User: A phenylalanine sits among the aliphatic side chains of a helical site on my target, a permease prefix domain 1-containing protein from Bacillaceae. What does this site want from an 88-residue minibinder?

Target, possibly a single domain: MNHLRKHVDELFKEIPDSGKKATIMQEVMQNLEEKVLDLMEQGKAEDDAINKAIVEFGDIEDLKKSLM

Starting binder: SSSIIEIIAEILRVVKEILFEIAPELRRRRDQGSRDSAVIRRQISILYRMVADLEEEIKRGASEEVIKENLLLILIALYLVLRRLRRR

Advisor: None of these binders has been made or assayed, so structures and outcomes alike are predictions. Binder helices 2 and 3 cover the site, including that phenylalanine, target F12. Each candidate mutates the working design, the best binder so far.

User: Binder R35, on helix 2, has no lasting target contact. Is R35H better, worse or a tie?

Advisor: A predicted tie. Histidine also stays out of the interface.

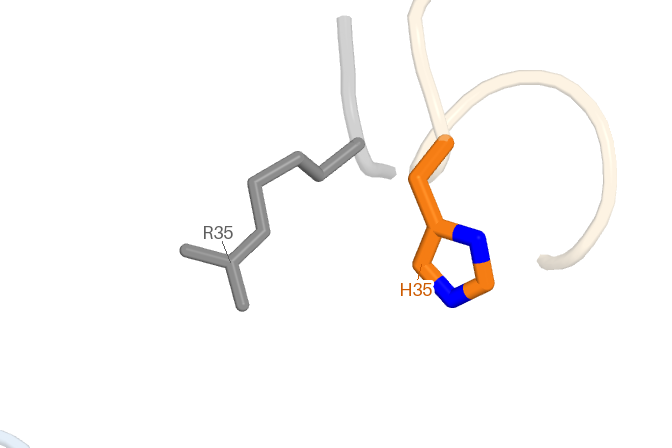
R35H, old side chain gray and new orange, with no target residue (otherwise blue) close enough to draw. In every panel, a dashed line is a polar contact in that particular model; the text goes by what most predictions agree on, which may be fewer bonds.

User: R83, on helix 3, forms a salt bridge with target E56 and rests against F57. How would you describe the impact of R83K?

Advisor: Negligible, the prediction suggests. Lysine only grazes target N31, E56 and F57, so the bridge seems dispensable.

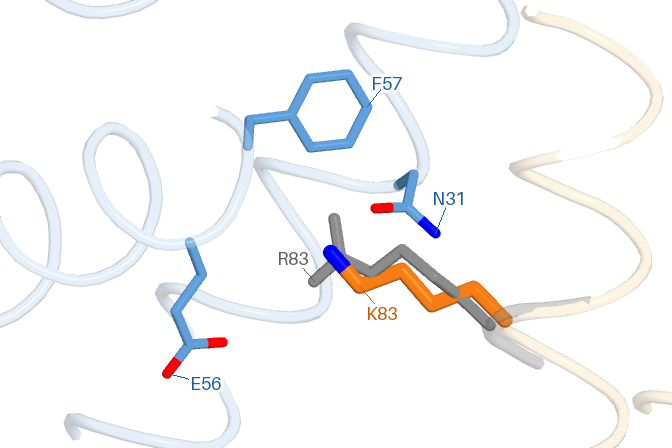
R83K with target N31, E56 and F57.

User: L80, on helix 3, nestles against target E27, V28, N31 and F57. Should L80K go into affinity maturation?

Advisor: No; it is predicted to undermine binding severely. No reliable pose emerges, so its contacts are unknown. Burying a charge beside target V28 and F57 is a plausible cost.

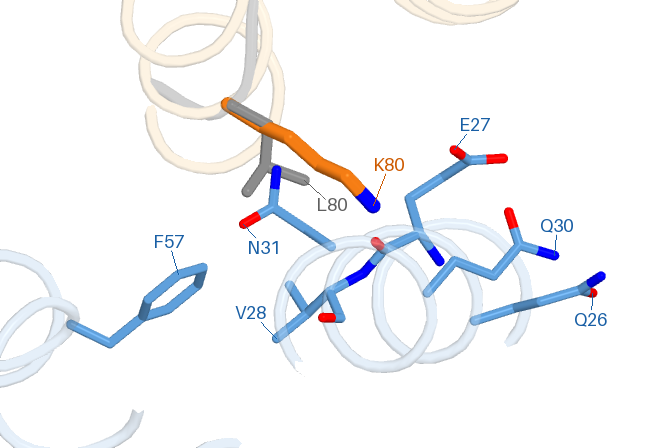
L80K laid onto the earlier design's pose, with target E27, V28, N31 and F57.

User: I46, on helix 2, leans on target T23. Is I46L predicted to bind more strongly?

Advisor: No, it appears comparable. Leucine brushes target T23 and I24, and binder R42 loses its salt bridge to target E27, apparently at little cost.

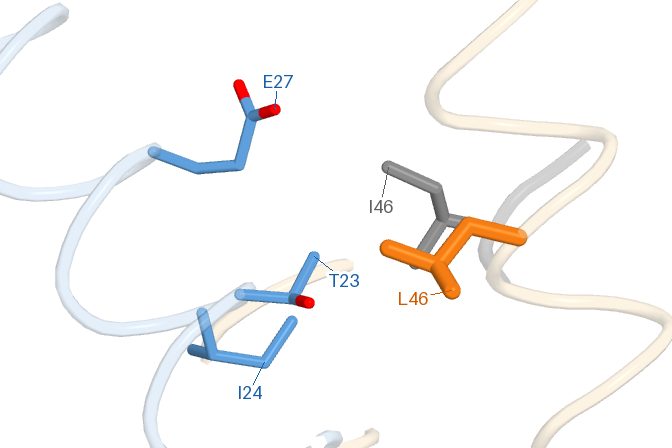
I46L with target T23, I24 and E27.

User: L72, on helix 3, meets target I15, L63, K64 and L67. Characterise the effect of L72W.

Advisor: Unfavourable: modelled binding suffers. Tryptophan keeps those partners and adds target I60, while binder R87 pairs with target D38. However, binder Y79 leaves target D59, and binder R83 loses its bridge to target E56. The bulky ring may shift how the helix sits.

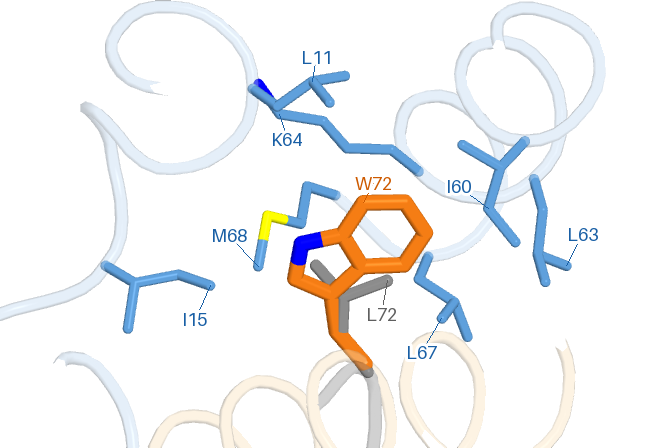
L72W with target I15, I60, L63, K64 and L67.

User: K68, on helix 3, just skims target L67. Tell me what K68V does to affinity.

Advisor: It leaves predicted affinity about unchanged. Valine settles against target L67 as binder L71 loses that contact, perhaps an even trade. Binder R87 gains a bridge to target D38 without evident benefit.

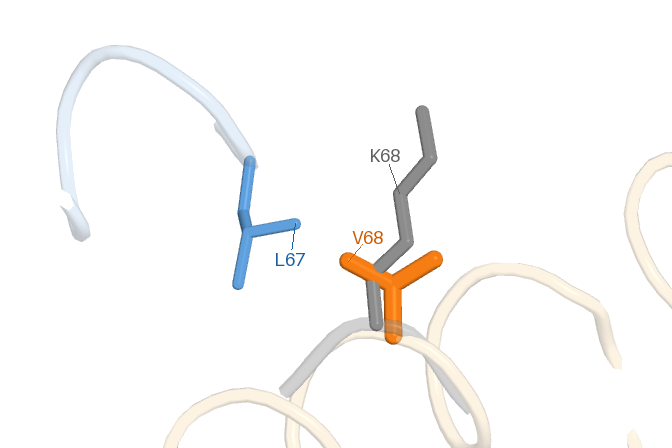
K68V with target L67.

User: Y79, on helix 3, hydrogen-bonds to the target's E56 backbone and lies against D59 and I60. Is Y79T better, worse or a tie?

Advisor: A computed tie. Threonine retains target I60, and binder R83 switches its bridge from target E56 to D59. The aromatic ring seems unnecessary.

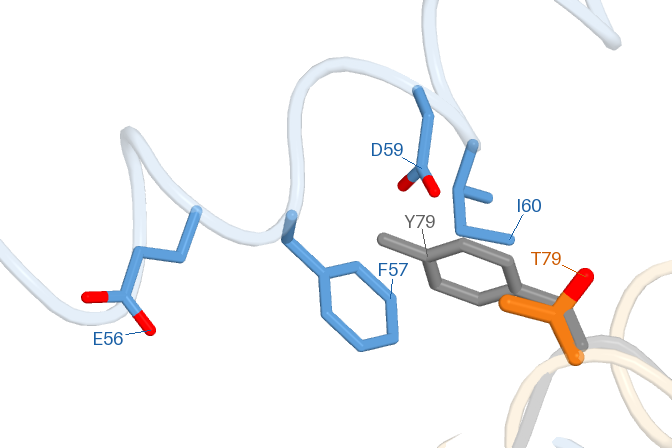
Y79T with target E56, F57, D59 and I60.

User: I76, on helix 3, fits against target F12, I24 and I60. What is the impact of I76Q?

Advisor: Strongly negative, by prediction. The binder cannot be placed with confidence. A polar amide probably sheds water here without finding hydrogen-bond partners.

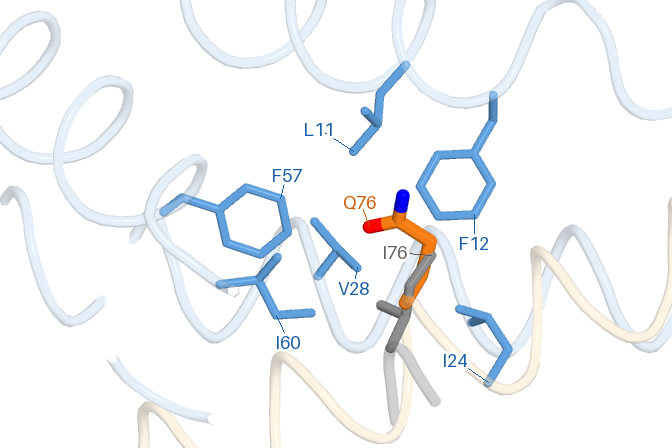
I76Q with target F12, I24, I60 and their neighbours.

User: R87, on helix 3, has no consistent target partner. Should R87K go forward?

Advisor: Optional; modelled binding seems unaffected. Lysine finds no steady partner either, and the working design keeps arginine.

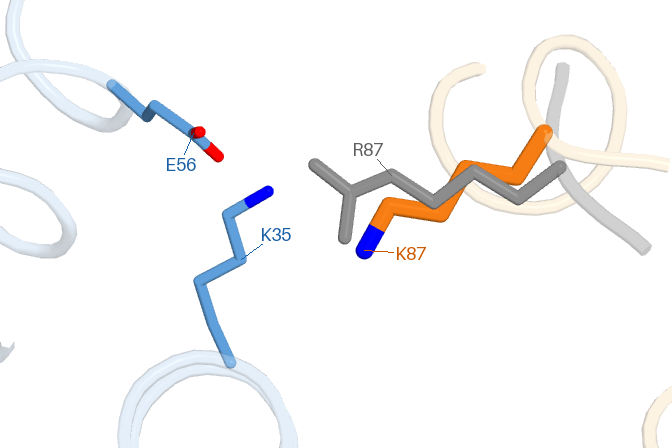
R87K with target K35 and E56.

User: Back to binder L72, against target I15, L63, K64 and L67. Is L72A predicted to bind more strongly?

Advisor: No, it looks similar. Alanine only brushes target L63 and L67. Binder Y79 trades target D59 for a hydrogen bond to the F57 backbone, and binder R83 loses target E56. L72W shares those losses, so bulk is the likelier cause of its penalty.

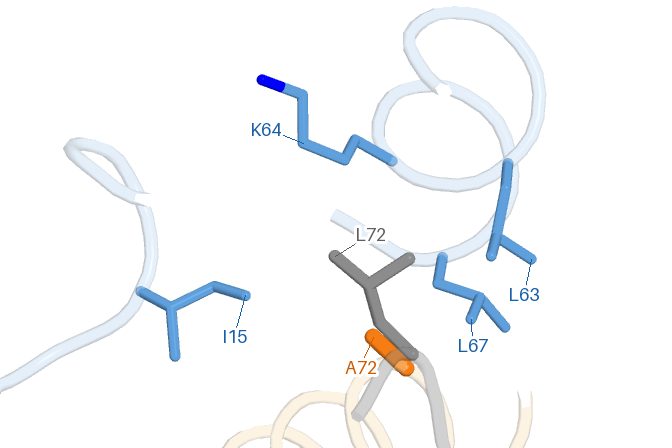
L72A with target I15, L63, K64 and L67.

User: Characterise L80D, which replaces the leucine touching target E27, V28, N31 and F57.

Advisor: Unfavourable: predicted binding weakens. Aspartate touches target V28 and hydrogen-bonds with N31, but sits near the like charge of E27. Packing also rearranges, with binder I46, D53 and I76 slipping off target T23, K20 and I24, respectively. Repulsion and lost hydrophobic surface probably outweigh the gains.

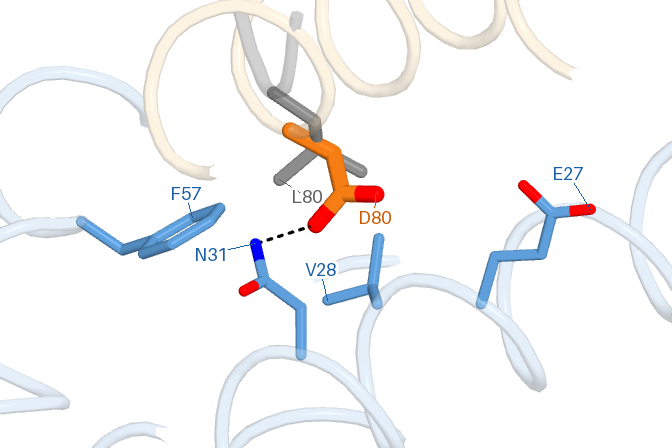
L80D with target E27, V28, N31 and F57.

User: Binder I76 contacts target F12, I24 and I60. Tell me what I76W does to affinity.

Advisor: It lowers predicted affinity sharply. Tryptophan additionally reaches target L11, V28 and F57, but binder L72, Y79 and R83 lose target L63, D59 and E56, respectively. New polar contacts elsewhere do not compensate, suggesting the ring is too large to seat well.

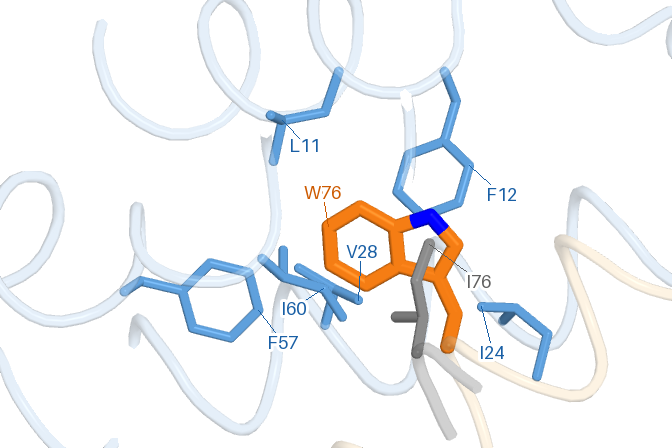
I76W with target L11, F12, I24, V28, F57 and I60.

User: And I76M, replacing that same isoleucine: better, worse or a tie?

Advisor: Worse, as computed. Methionine keeps target F12 and I60 and gains L11, but loses I24. Hydrophobicity alone seems insufficient; isoleucine's compact, branched shape probably matters.

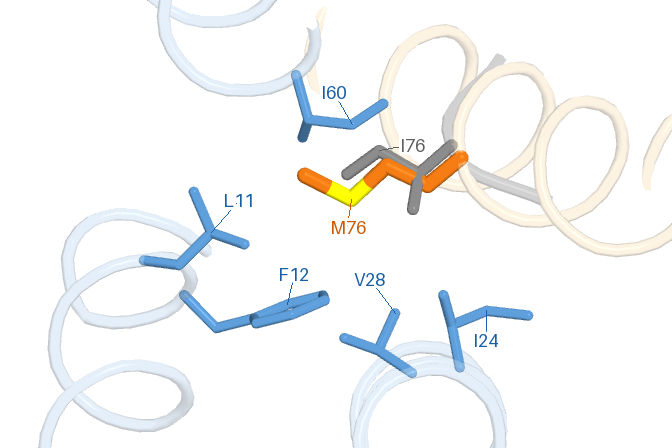
I76M with target L11, F12, I24, V28 and I60.

User: M50, on helix 2, lies against target K20 and I24. How would you describe the impact of M50F?

Advisor: Positive, according to the prediction. Phenylalanine keeps those partners and adds target T23, its rigid ring plausibly covering the helix surface more fully. M50F joins the working design.

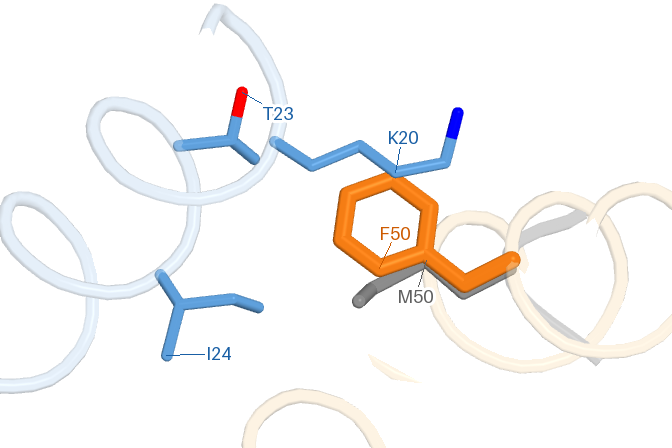
M50F with target K20, T23 and I24.

User: E69, on helix 3, touches P16 in a target loop. Should E69Q go into affinity maturation?

Advisor: Optional; expected binding holds steady. Glutamine also touches target P16, so the charge seems unimportant. E69 stays.

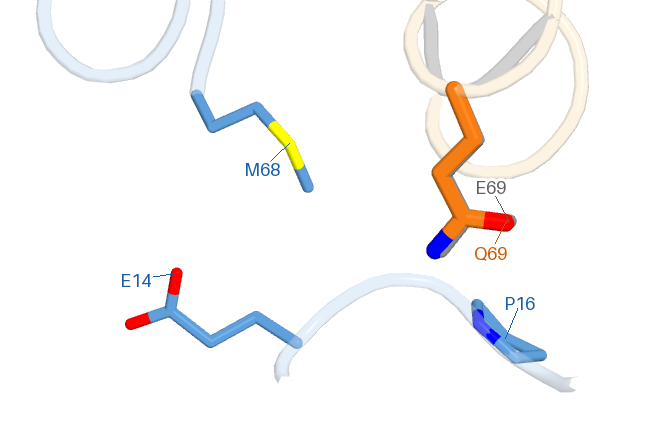
E69Q with target E14, P16 and M68.

User: Binder Y79 now rests on target F57, D59 and I60, hydrogen-bonding to D59 and the E56 backbone. Is Y79R predicted to bind more strongly?

Advisor: Yes, it appears to. Arginine forms a salt bridge with target D62 and lies against L63, while binder R83 gains a hydrogen bond to the target's F57 backbone. A long, positive side chain likely suits this acidic edge. Y79R joins the working design.

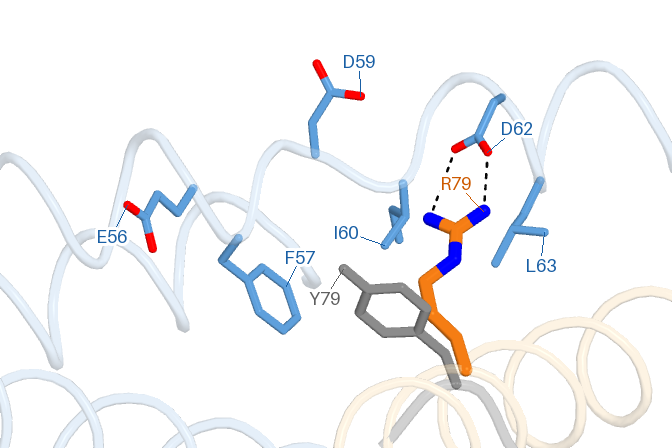
Y79R with target E56, F57, D59, I60, D62 and L63.

User: I7, on helix 1, makes no stable target contact. Characterise I7A.

Advisor: Neutral: computed binding is essentially unaltered. Alanine makes none either, though binder L75 picks up target L67. I7 stays.

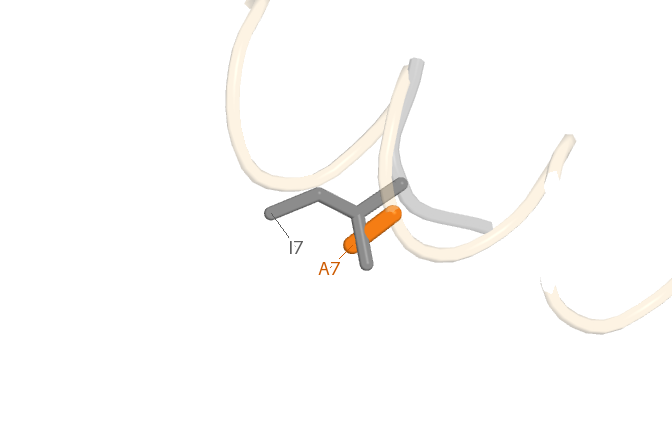
I7A, with no target residue close enough to draw.

User: A77, on helix 3, grazes target I24. Tell me what A77L does to affinity.

Advisor: It leaves modelled affinity about the same. Leucine presses against target I24 and E27, and the contacts do not explain why that brings no gain. A77 stays.

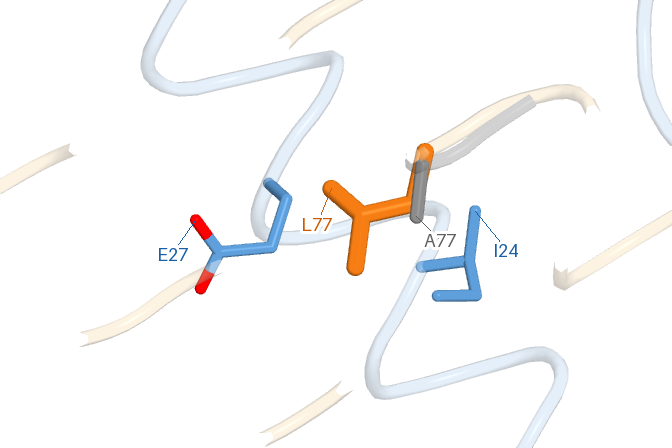
A77L with target I24 and E27.

User: E21, on helix 1, has no regular target partner. Is E21A better, worse or a tie?

Advisor: A predicted tie, probably because alanine is likewise outside the interface. E21 stays.

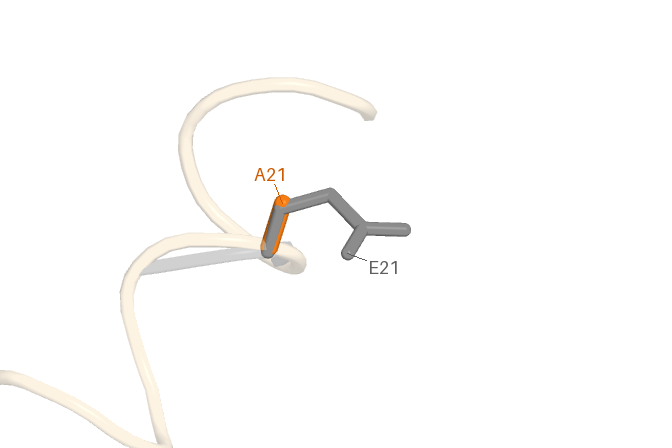
E21A, with no target residue near enough to show.

User: Which design is best overall?

Advisor: The M50F/Y79R binder, predicted to bind far better than the start, with a confidently modelled interface: SSSIIEIIAEILRVVKEILFEIAPELRRRRDQGSRDSAVIRRQISILYRFVADLEEEIKRGASEEVIKENLLLILIALRLVLRRLRRR

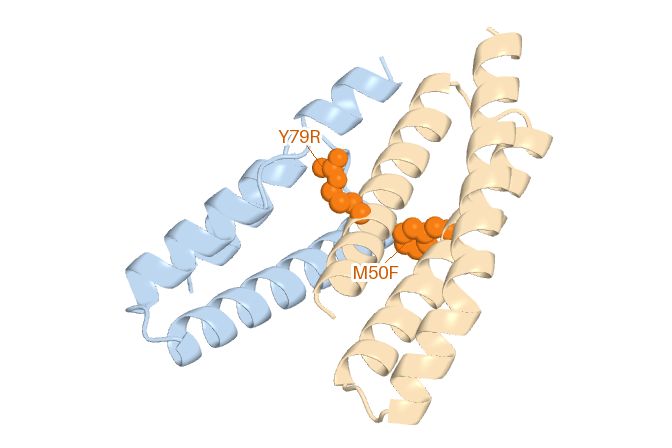
The final complex, target pale blue and binder pale orange, with the M50F/Y79R side chains as orange spheres.

User: So what does this target want from a binder?

Advisor: The predictions favor a hydrophobic face on binder helix 3, with isoleucine at 76 against target F12, I24 and I60, and leucine at 80 against target V28 and F57. They also favor phenylalanine at binder 50, over target K20, T23 and I24, and arginine at binder 79, reaching target D62.

Binder L73 lines the same hydrophobic patch, and binder D53 and R84 bridge to target K20 and E34, though no candidate probes their importance.

The predictions disfavor either charge at binder 80, a polar, bulkier or unbranched replacement at 76, and tryptophan at 72, where alanine is tolerated. Shape and chemistry seem to count for more than simply touching additional target residues.